# Nanobody mutations against a Prosthecochloris SRPBCC domain protein

The site on this SRPBCC domain-containing protein from Prosthecochloris poses a mixed chemical problem. It spans strands and a neighboring helical surface, where backbone hydrogen-bonding groups and nonpolar side chains lie among charged ones, several of them arginines. All structures and binding effects here are computed predictions, not experimental measurements.

Target sequence: MKEIRTGITIHAPRDRVWEVLTDFSRYGEWNPLIPSVTGELAVGNRLQIHIRFPLLPAMPLETVVASLVPEEQFSWRGRLVSGQVAEGVHFFELRPESDNETTFVNRELFGGVATATMIWPLQQALAEGYRRMNRALKEYIESGSCFL

Starting nanobody sequence: EVQLLESGGGLVQAGDSLRLSCAASGRTISEYSMGWFRQAPGKEREFVAAISPDGGSTYYADSVKGRFTISRDNAKNTVYLQMNSLKPEDTAIYYCAAVLMNVLDGPMDPDDVTYWGQGTQVTVSS

Co-folded model of the target and the binder:
Amino acid sequence: MKEIRTGITIHAPRDRVWEVLTDFSRYGEWNPLIPSVTGELAVGNRLQIHIRFPLLPAMPLETVVASLVPEEQFSWRGRLVSGQVAEGVHFFELRPESDNETTFVNRELFGGVATATMIWPLQQALAEGYRRMNRALKEYIESGSCFL
Amino acid sequence: EVQLLESGGGLVQAGDSLRLSCAASGRTISEYSMGWFRQAPGKEREFVAAISPDGGSTYYADSVKGRFTISRDNAKNTVYLQMNSLKPEDTAIYYCAAVLMNVLDGPMDPDDVTYWGQGTQVTVSS
């Protein structure tokens, strides 16, 4: 099992960050990694996403919501070709630092028999993709663009 | 919330060694990549060194490679910078930094830094 973990601190209350993070209809305004998400955020629901990692082709992916704890975290599970080859659970987590500071944790756990051979060589591009999302979320919220 | 406090700075002669420490409080640093930046008068803050959470990967700026060594002791919640063969060009305020990431593949981006220390002055006279 392999984890890729990133995060960033955003000068905003946790509930504000959560509101932006769960408003899938506006992902195309700010999210360079995940420009679209279609579906309702509820455990067991299927979501259709488009994902764009650096140096990799953009691709559509079907995911299943794996967990949801309001204002704390949600996750979804996705699979490449078959789940036994490679699969990932992507977590979006919020840690309150103070009344007006929230750490966003953007991480993924990879599993399956081919994880080391398929995912490991890509880990730097995946991590950079997550960091780009983190910076974009921070800028979107802190600039006030999320209110427009 | 994590607070980072640097110590060990001072005035030394060229060729001397210094060891900087960065003590963290509030939360353990075991999840974070840790690093050092420095800022000389009139210059931008520049990357010096970084170390992954488990200590397995380290990166150095070219100007310090071979002379400086970053290390960490997660049990003591502390990061170190051993600075050998100091030069007047190393004169700067040195800042400890924490970035929440485990894949360390190069210099840290200051825009990714979650926590900064207050800084400690290092002055190297010729």

Numbering is sequential along each chain, not by an antibody scheme. Every mutation is in the nanobody, in CDR3 unless noted, and target residues are identified as such. Each variant is built from and compared with the working design, the best so far, which changes only where stated.

1. The first variant changes aspartate 109 to glutamate. Asp109 forms a salt bridge with target Arg135. Computed binding is essentially unchanged. The longer acid holds no steady contact, so this bridge seems dispensable, perhaps because binder Asp112 pairs with the same arginine.

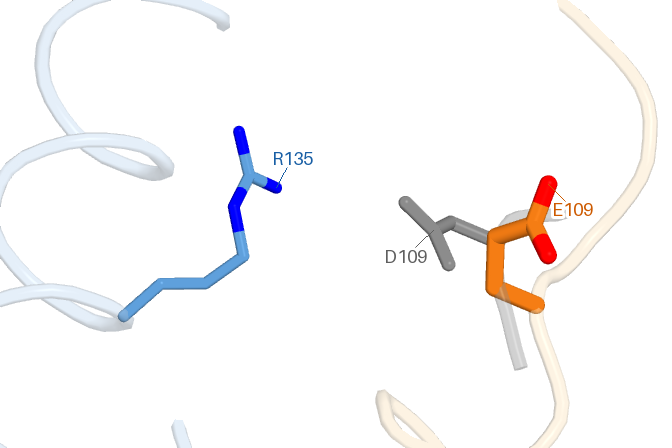
Aspartate 109 to glutamate near target Arg135, with the old side chain gray, the new one orange and target residues blue. Dashes in these pictures mark polar contacts in a single prediction; the text counts only contacts that most of the models share.

2. Asparagine 102 to valine is paired with aspartate 109 to glutamate. Asn102 hydrogen-bonds to the backbone of target Glu3 and Arg5, while Asp109 bridges to target Arg135. The variant is far less likely to bind, by the model, which cannot place it reliably. Glu109 alone is neutral, so valine is the probable cause: its side chain cannot form hydrogen bonds.

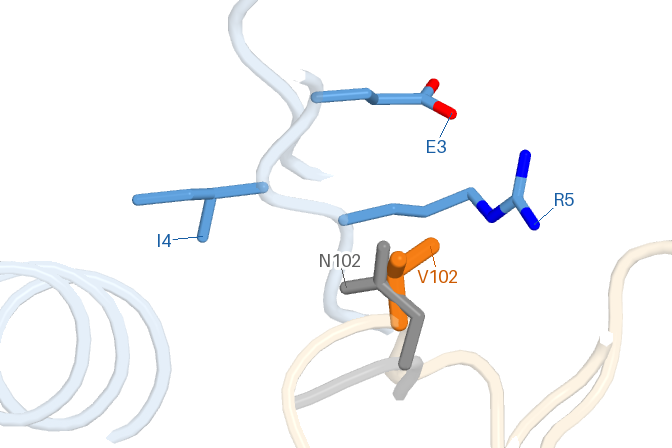
Asparagine 102 to valine, with target Glu3, Ile4 and Arg5.

3. Changing aspartate 112 to leucine replaces an acid that pairs with target Arg135. The variant performs about equally in silico. Leucine rests against target Ile8 and Arg135, and this nonpolar contact may offset the lost salt bridge.

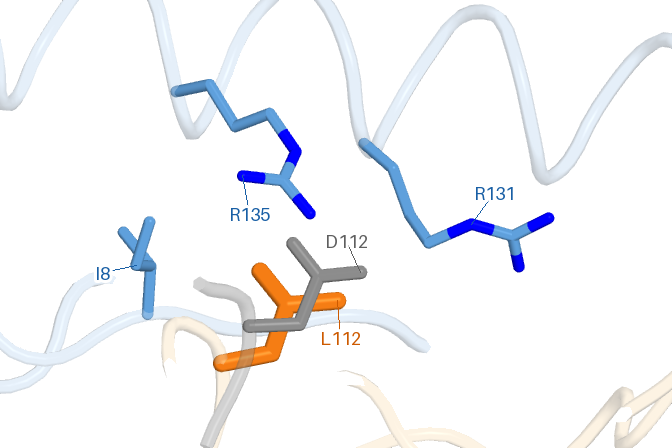
Aspartate 112 to leucine, with target Ile8, Arg131 and Arg135.

4. The mutation valine 103 to leucine enlarges a side chain lying against target Ile4 and Ala127. Computed binding holds level. Leucine keeps target Ile4 and reaches Trp120 and Gln123 in place of Ala127, apparently an even exchange.

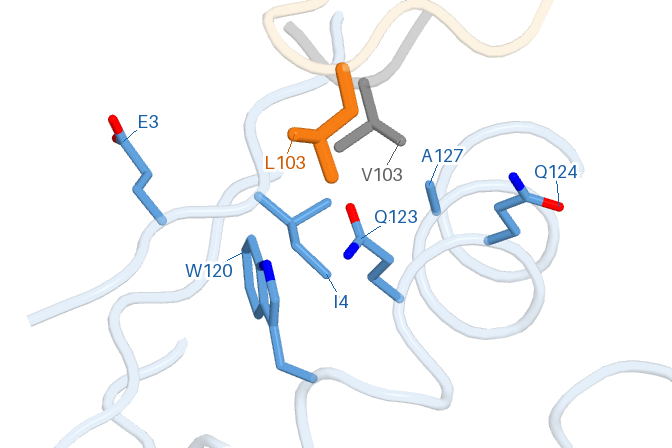
Valine 103 to leucine, with target Ile4, Trp120, Gln123 and Ala127.

5. Next comes methionine 101 to asparagine, at a position touching target Arg131. Computed binding goes up, and the variant becomes the working design. Asn101 contacts target Thr6 and Arg131 and hydrogen-bonds to the Gly7 backbone, while binder Leu100 loses its backbone bond to that glycine. A short amide probably suits this polar stretch of strand better than methionine does.

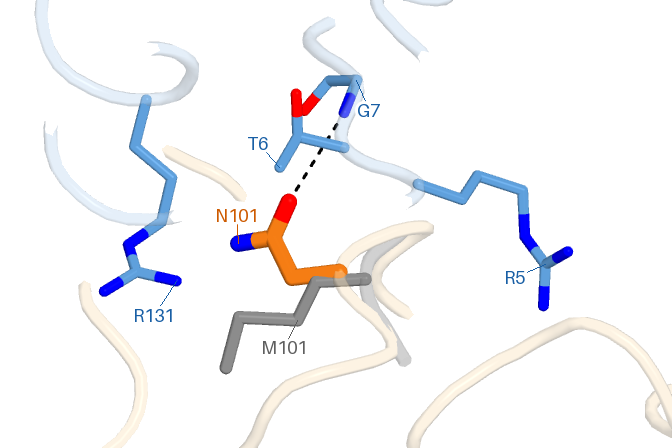
Methionine 101 to asparagine, with target Thr6, Gly7 and Arg131.

6. Aspartate 112 to glutamate lengthens the acid paired with target Arg135. This variant outperforms the working design in silico and replaces it. Glu112 bridges to target Arg131 as well as Arg135 and touches Ile8, although binder Asp109 loses its bridge. The extra methylene plausibly lets it combine charge pairing with the kind of packing leucine offered.

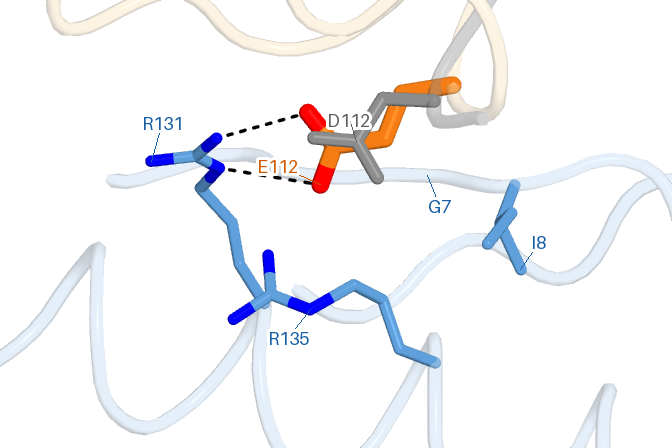
Aspartate 112 to glutamate, with target Ile8, Arg131 and Arg135.

7. Aspartate 111 to arginine accompanies threonine 114 to methionine. Asp111 only grazes target Ile8 and Lys138, as Thr114 does target Thr9, Glu97 and Thr103. By the model, the variant is less likely to bind. Arg111 pairs with target Glu139 but sits near the positive Arg135. Met114 meets target Thr103, and binder Tyr115 stops packing against target Glu97. Repulsion may contribute, but neither mutation is tested alone.

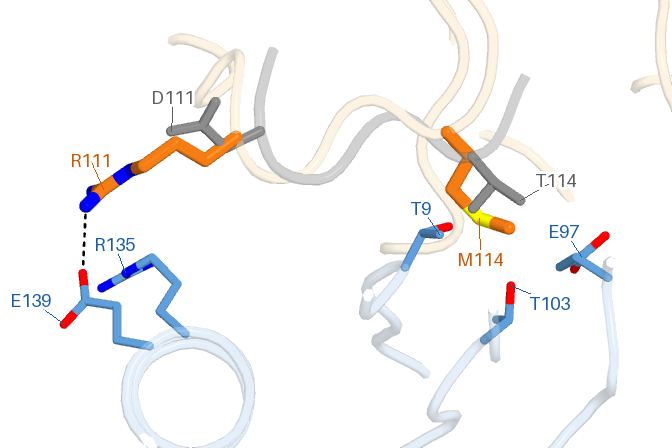
Aspartate 111 to arginine and threonine 114 to methionine, with target Thr103, Arg135 and Glu139.

8. This variant combines aspartate 105 to glycine with glycine 106 to tyrosine. Asp105 lies against target Gln124, and Gly106 has no stable partner. Computed binding stays about the same. Tyr106 reaches target Arg131 and the backbone of binder Leu104 bonds to target Gln124, but packing at binder positions 105 and 115 fades. Gains and losses may cancel.

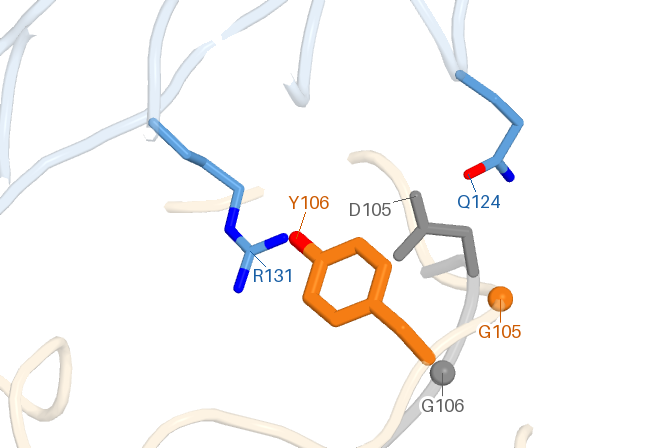
Aspartate 105 to glycine and glycine 106 to tyrosine, with target Gln124 and Arg131.

9. In CDR1, arginine 27 to tyrosine removes a positive charge near target Arg95. The variant is about as likely to bind, by the model. Tyrosine finds no lasting contact, and the original repulsion appears to cost little.

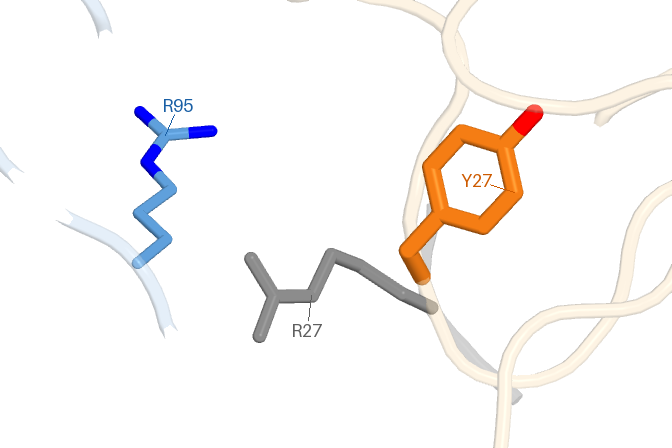
Arginine 27 to tyrosine, with target Arg95.

10. Tyrosine 32 to tryptophan, in CDR1, joins asparagine 101 to glutamine. Tyr32 brushes target Arg95, while Asn101 contacts target Thr6, Gly7 and Arg131. The pair makes no clear difference in silico. Both new side chains touch the target only lightly. Binder Leu100 regains its backbone bond to target Gly7, possibly compensating for the bond lost with Asn101.

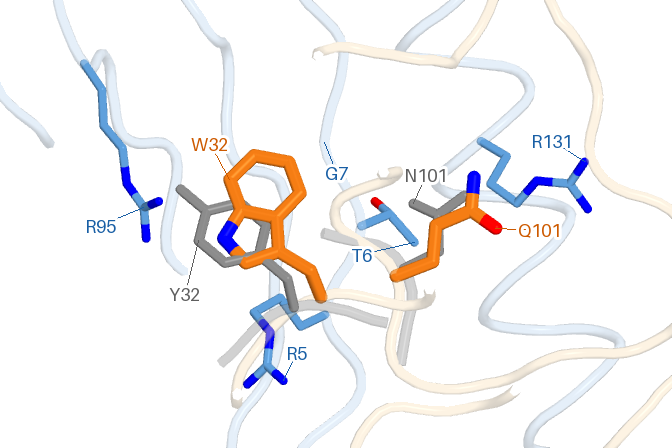
Asparagine 101 to glutamine and tyrosine 32 to tryptophan, with target Thr6, Gly7, Arg95 and Arg131.

11. Aspartate 105 to methionine is made together with threonine 114 to isoleucine. Asp105 contacts target Gln124, and Thr114 skims target Thr9, Glu97 and Thr103. Computed binding goes up, and both mutations enter the working design. Met105 stays against target Gln124, while Ile114 settles onto target Ile8 and Thr103. Added nonpolar packing is a reasonable explanation, though the credit cannot be divided.

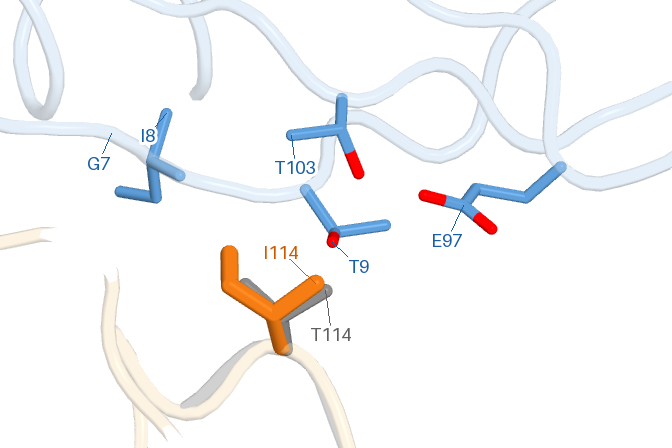
Threonine 114 to isoleucine, with target Ile8, Thr9 and Thr103.

12. Valine 103 to leucine is combined with isoleucine 114 to alanine. Val103 now rests on target Ala127, and Ile114 on target Ile8 and Thr103. The variant underperforms severely in silico. Leu103 touches target Ile4 and Gln123, whereas Ala114 keeps no steady contact. Because Leu103 is neutral in the starting design, lost packing at 114 is the likelier cause, although the background differs.

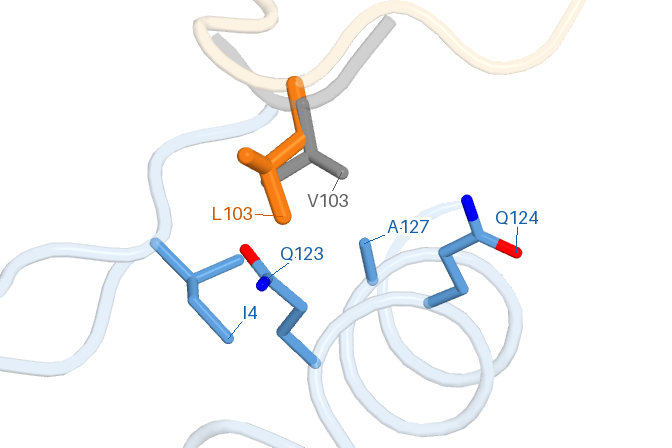
Valine 103 to leucine, with target Ile4, Gln123 and Ala127.

13. Asparagine 101 to aspartate charges the side chain that contacts target Thr6 and Arg131 and bonds to the Gly7 backbone. Computed binding goes down. Asp101 pairs with target Arg131, but binder Glu112 loses its bridge to that arginine, and the Gly7 bond disappears. The acids may compete for one partner, and a carboxylate cannot donate a hydrogen bond as an amide can.

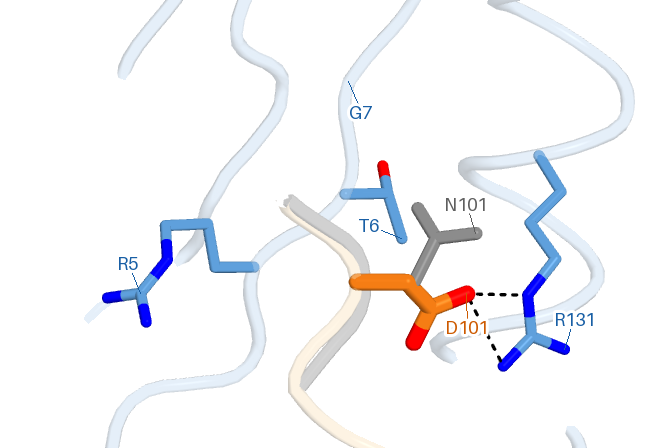
Asparagine 101 to aspartate, with target Thr6, Gly7 and Arg131.

14. Here the mutations are leucine 104 to isoleucine and glutamate 112 to glycine. Leu104 grazes target Gln124, and Glu112 bridges to target Arg131 and Arg135. The model makes this variant much less likely to bind. Ile104 has no stable partner, and Gly112 merely brushes target Gly7. Losing the salt bridges with no packing in return probably matters most, though neither mutation is isolated.

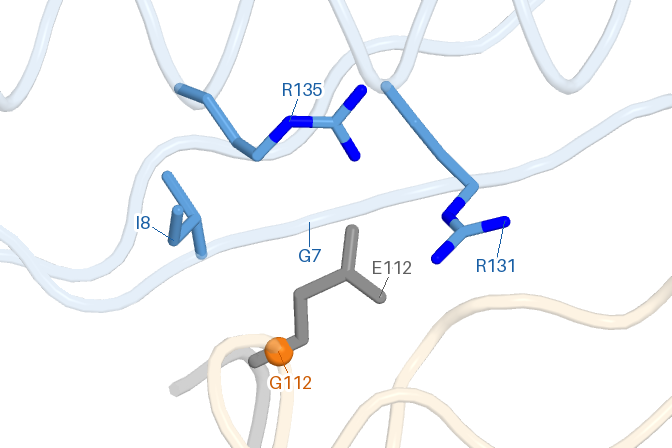
Glutamate 112 to glycine, with target Gly7, Arg131 and Arg135.

15. Leucine 100 to isoleucine comes with asparagine 102 to glutamine. Leu100 lies over target Gly7, and Asn102 bonds to the backbone of target Glu3 and Arg5. Computed binding drops sharply. Gln102 keeps those bonds and Ile100 broadens its packing, so their own contacts do not explain the result. Losses elsewhere may contribute, including the hydrogen bond binder Tyr32 makes to target Arg95 in the working design.

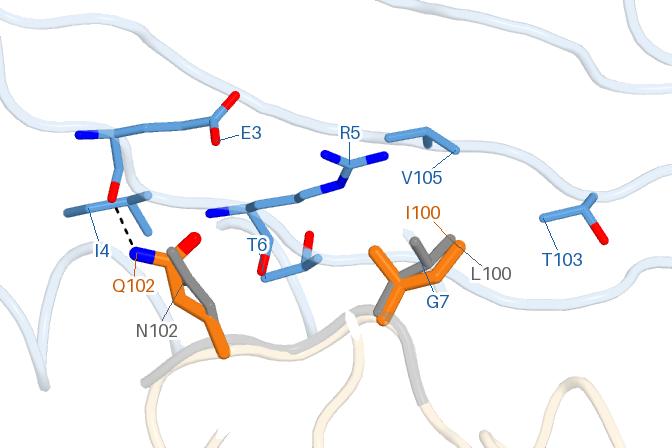
Leucine 100 to isoleucine and asparagine 102 to glutamine, with target Glu3, Arg5, Gly7 and Val105.

16. Leucine 100 to phenylalanine is joined by tyrosine 115 to arginine. Leu100 covers target Gly7, while Tyr115 packs against and hydrogen-bonds to target Glu97. The variant underperforms by a wide margin in silico. Phe100 spreads across target Arg5, Gly7, Arg95, Thr103 and Val105, but Arg115 forms no steady contact, despite being opposite in charge to target Glu97. Binder Tyr32 again loses its bond. Either the ring's bulk or the missing tyrosine could be responsible.

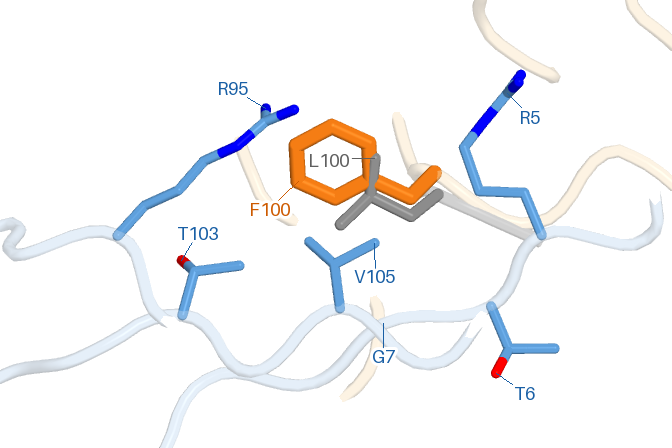
Leucine 100 to phenylalanine, with target Arg5, Gly7, Arg95 and Val105.

17. Leucine 100 to glycine removes the side chain covering target Gly7. Computed binding goes down steeply. The nanobody shifts, Gly100 only skims target Arg5, and binder Asn101 moves from target Thr6 and Gly7 to Glu3 and Arg5. Leucine probably helps hold the loop in register along the strand.

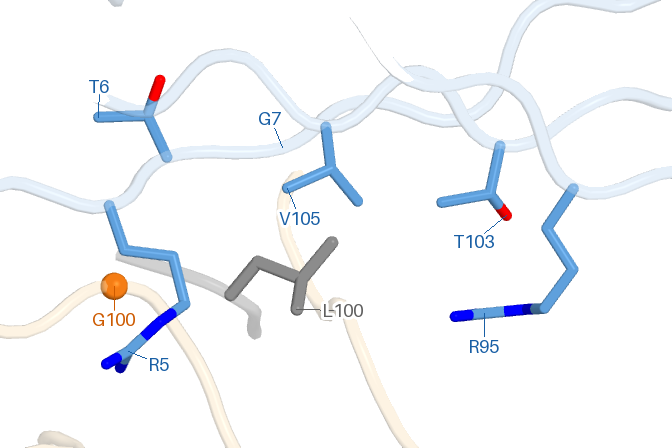
Leucine 100 to glycine, with target Arg5, Thr6 and Gly7.

The best design overall is variant 11, which carries Asn101, Met105, Glu112 and Ile114. By the model, it is far more likely to bind than the starting nanobody, and its interface is predicted with confidence.

Final sequence: EVQLLESGGGLVQAGDSLRLSCAASGRTISEYSMGWFRQAPGKEREFVAAISPDGGSTYYADSVKGRFTISRDNAKNTVYLQMNSLKPEDTAIYYCAAVLNNVLMGPMDPDEVIYWGQGTQVTVSS

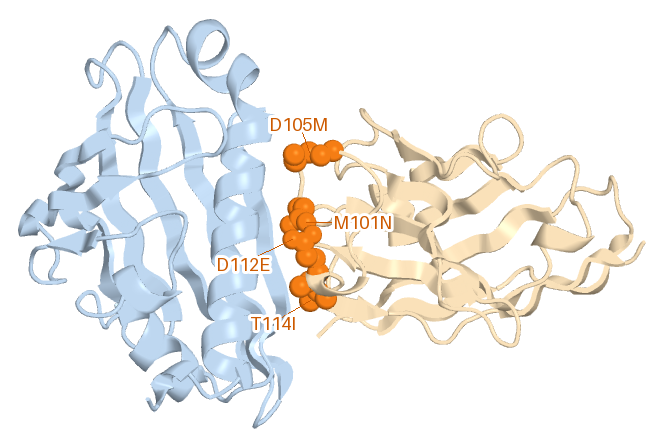
The final complex, with the target pale blue, the nanobody pale orange and side chains that differ from the start as orange spheres.

Against this target, the predictions favor a CDR3 that follows the strand from target Glu3 to Gly7, with leucine at binder position 100 and short, neutral amides at 101 and 102 bonding to the target backbone. They favor glutamate at 112, long enough to reach target Arg131 and Arg135, and nonpolar packing from Ile114 on target Ile8 and Thr103, alongside Met105 on target Gln124. The design also retains Val103 against target Ala127, Tyr115 at target Glu97, and Glu31 and Tyr32 at target Arg95.

The predictions argue against glycine at 100, valine at 102 and an acid at 101. Less certainly, since they come from paired mutations, they disfavor isoleucine or phenylalanine at 100, glutamine at 102, very small residues at 112 or 114, and arginine at 111 or 115. Extra contacts or a new salt bridge do not by themselves raise computed binding when existing interactions are displaced.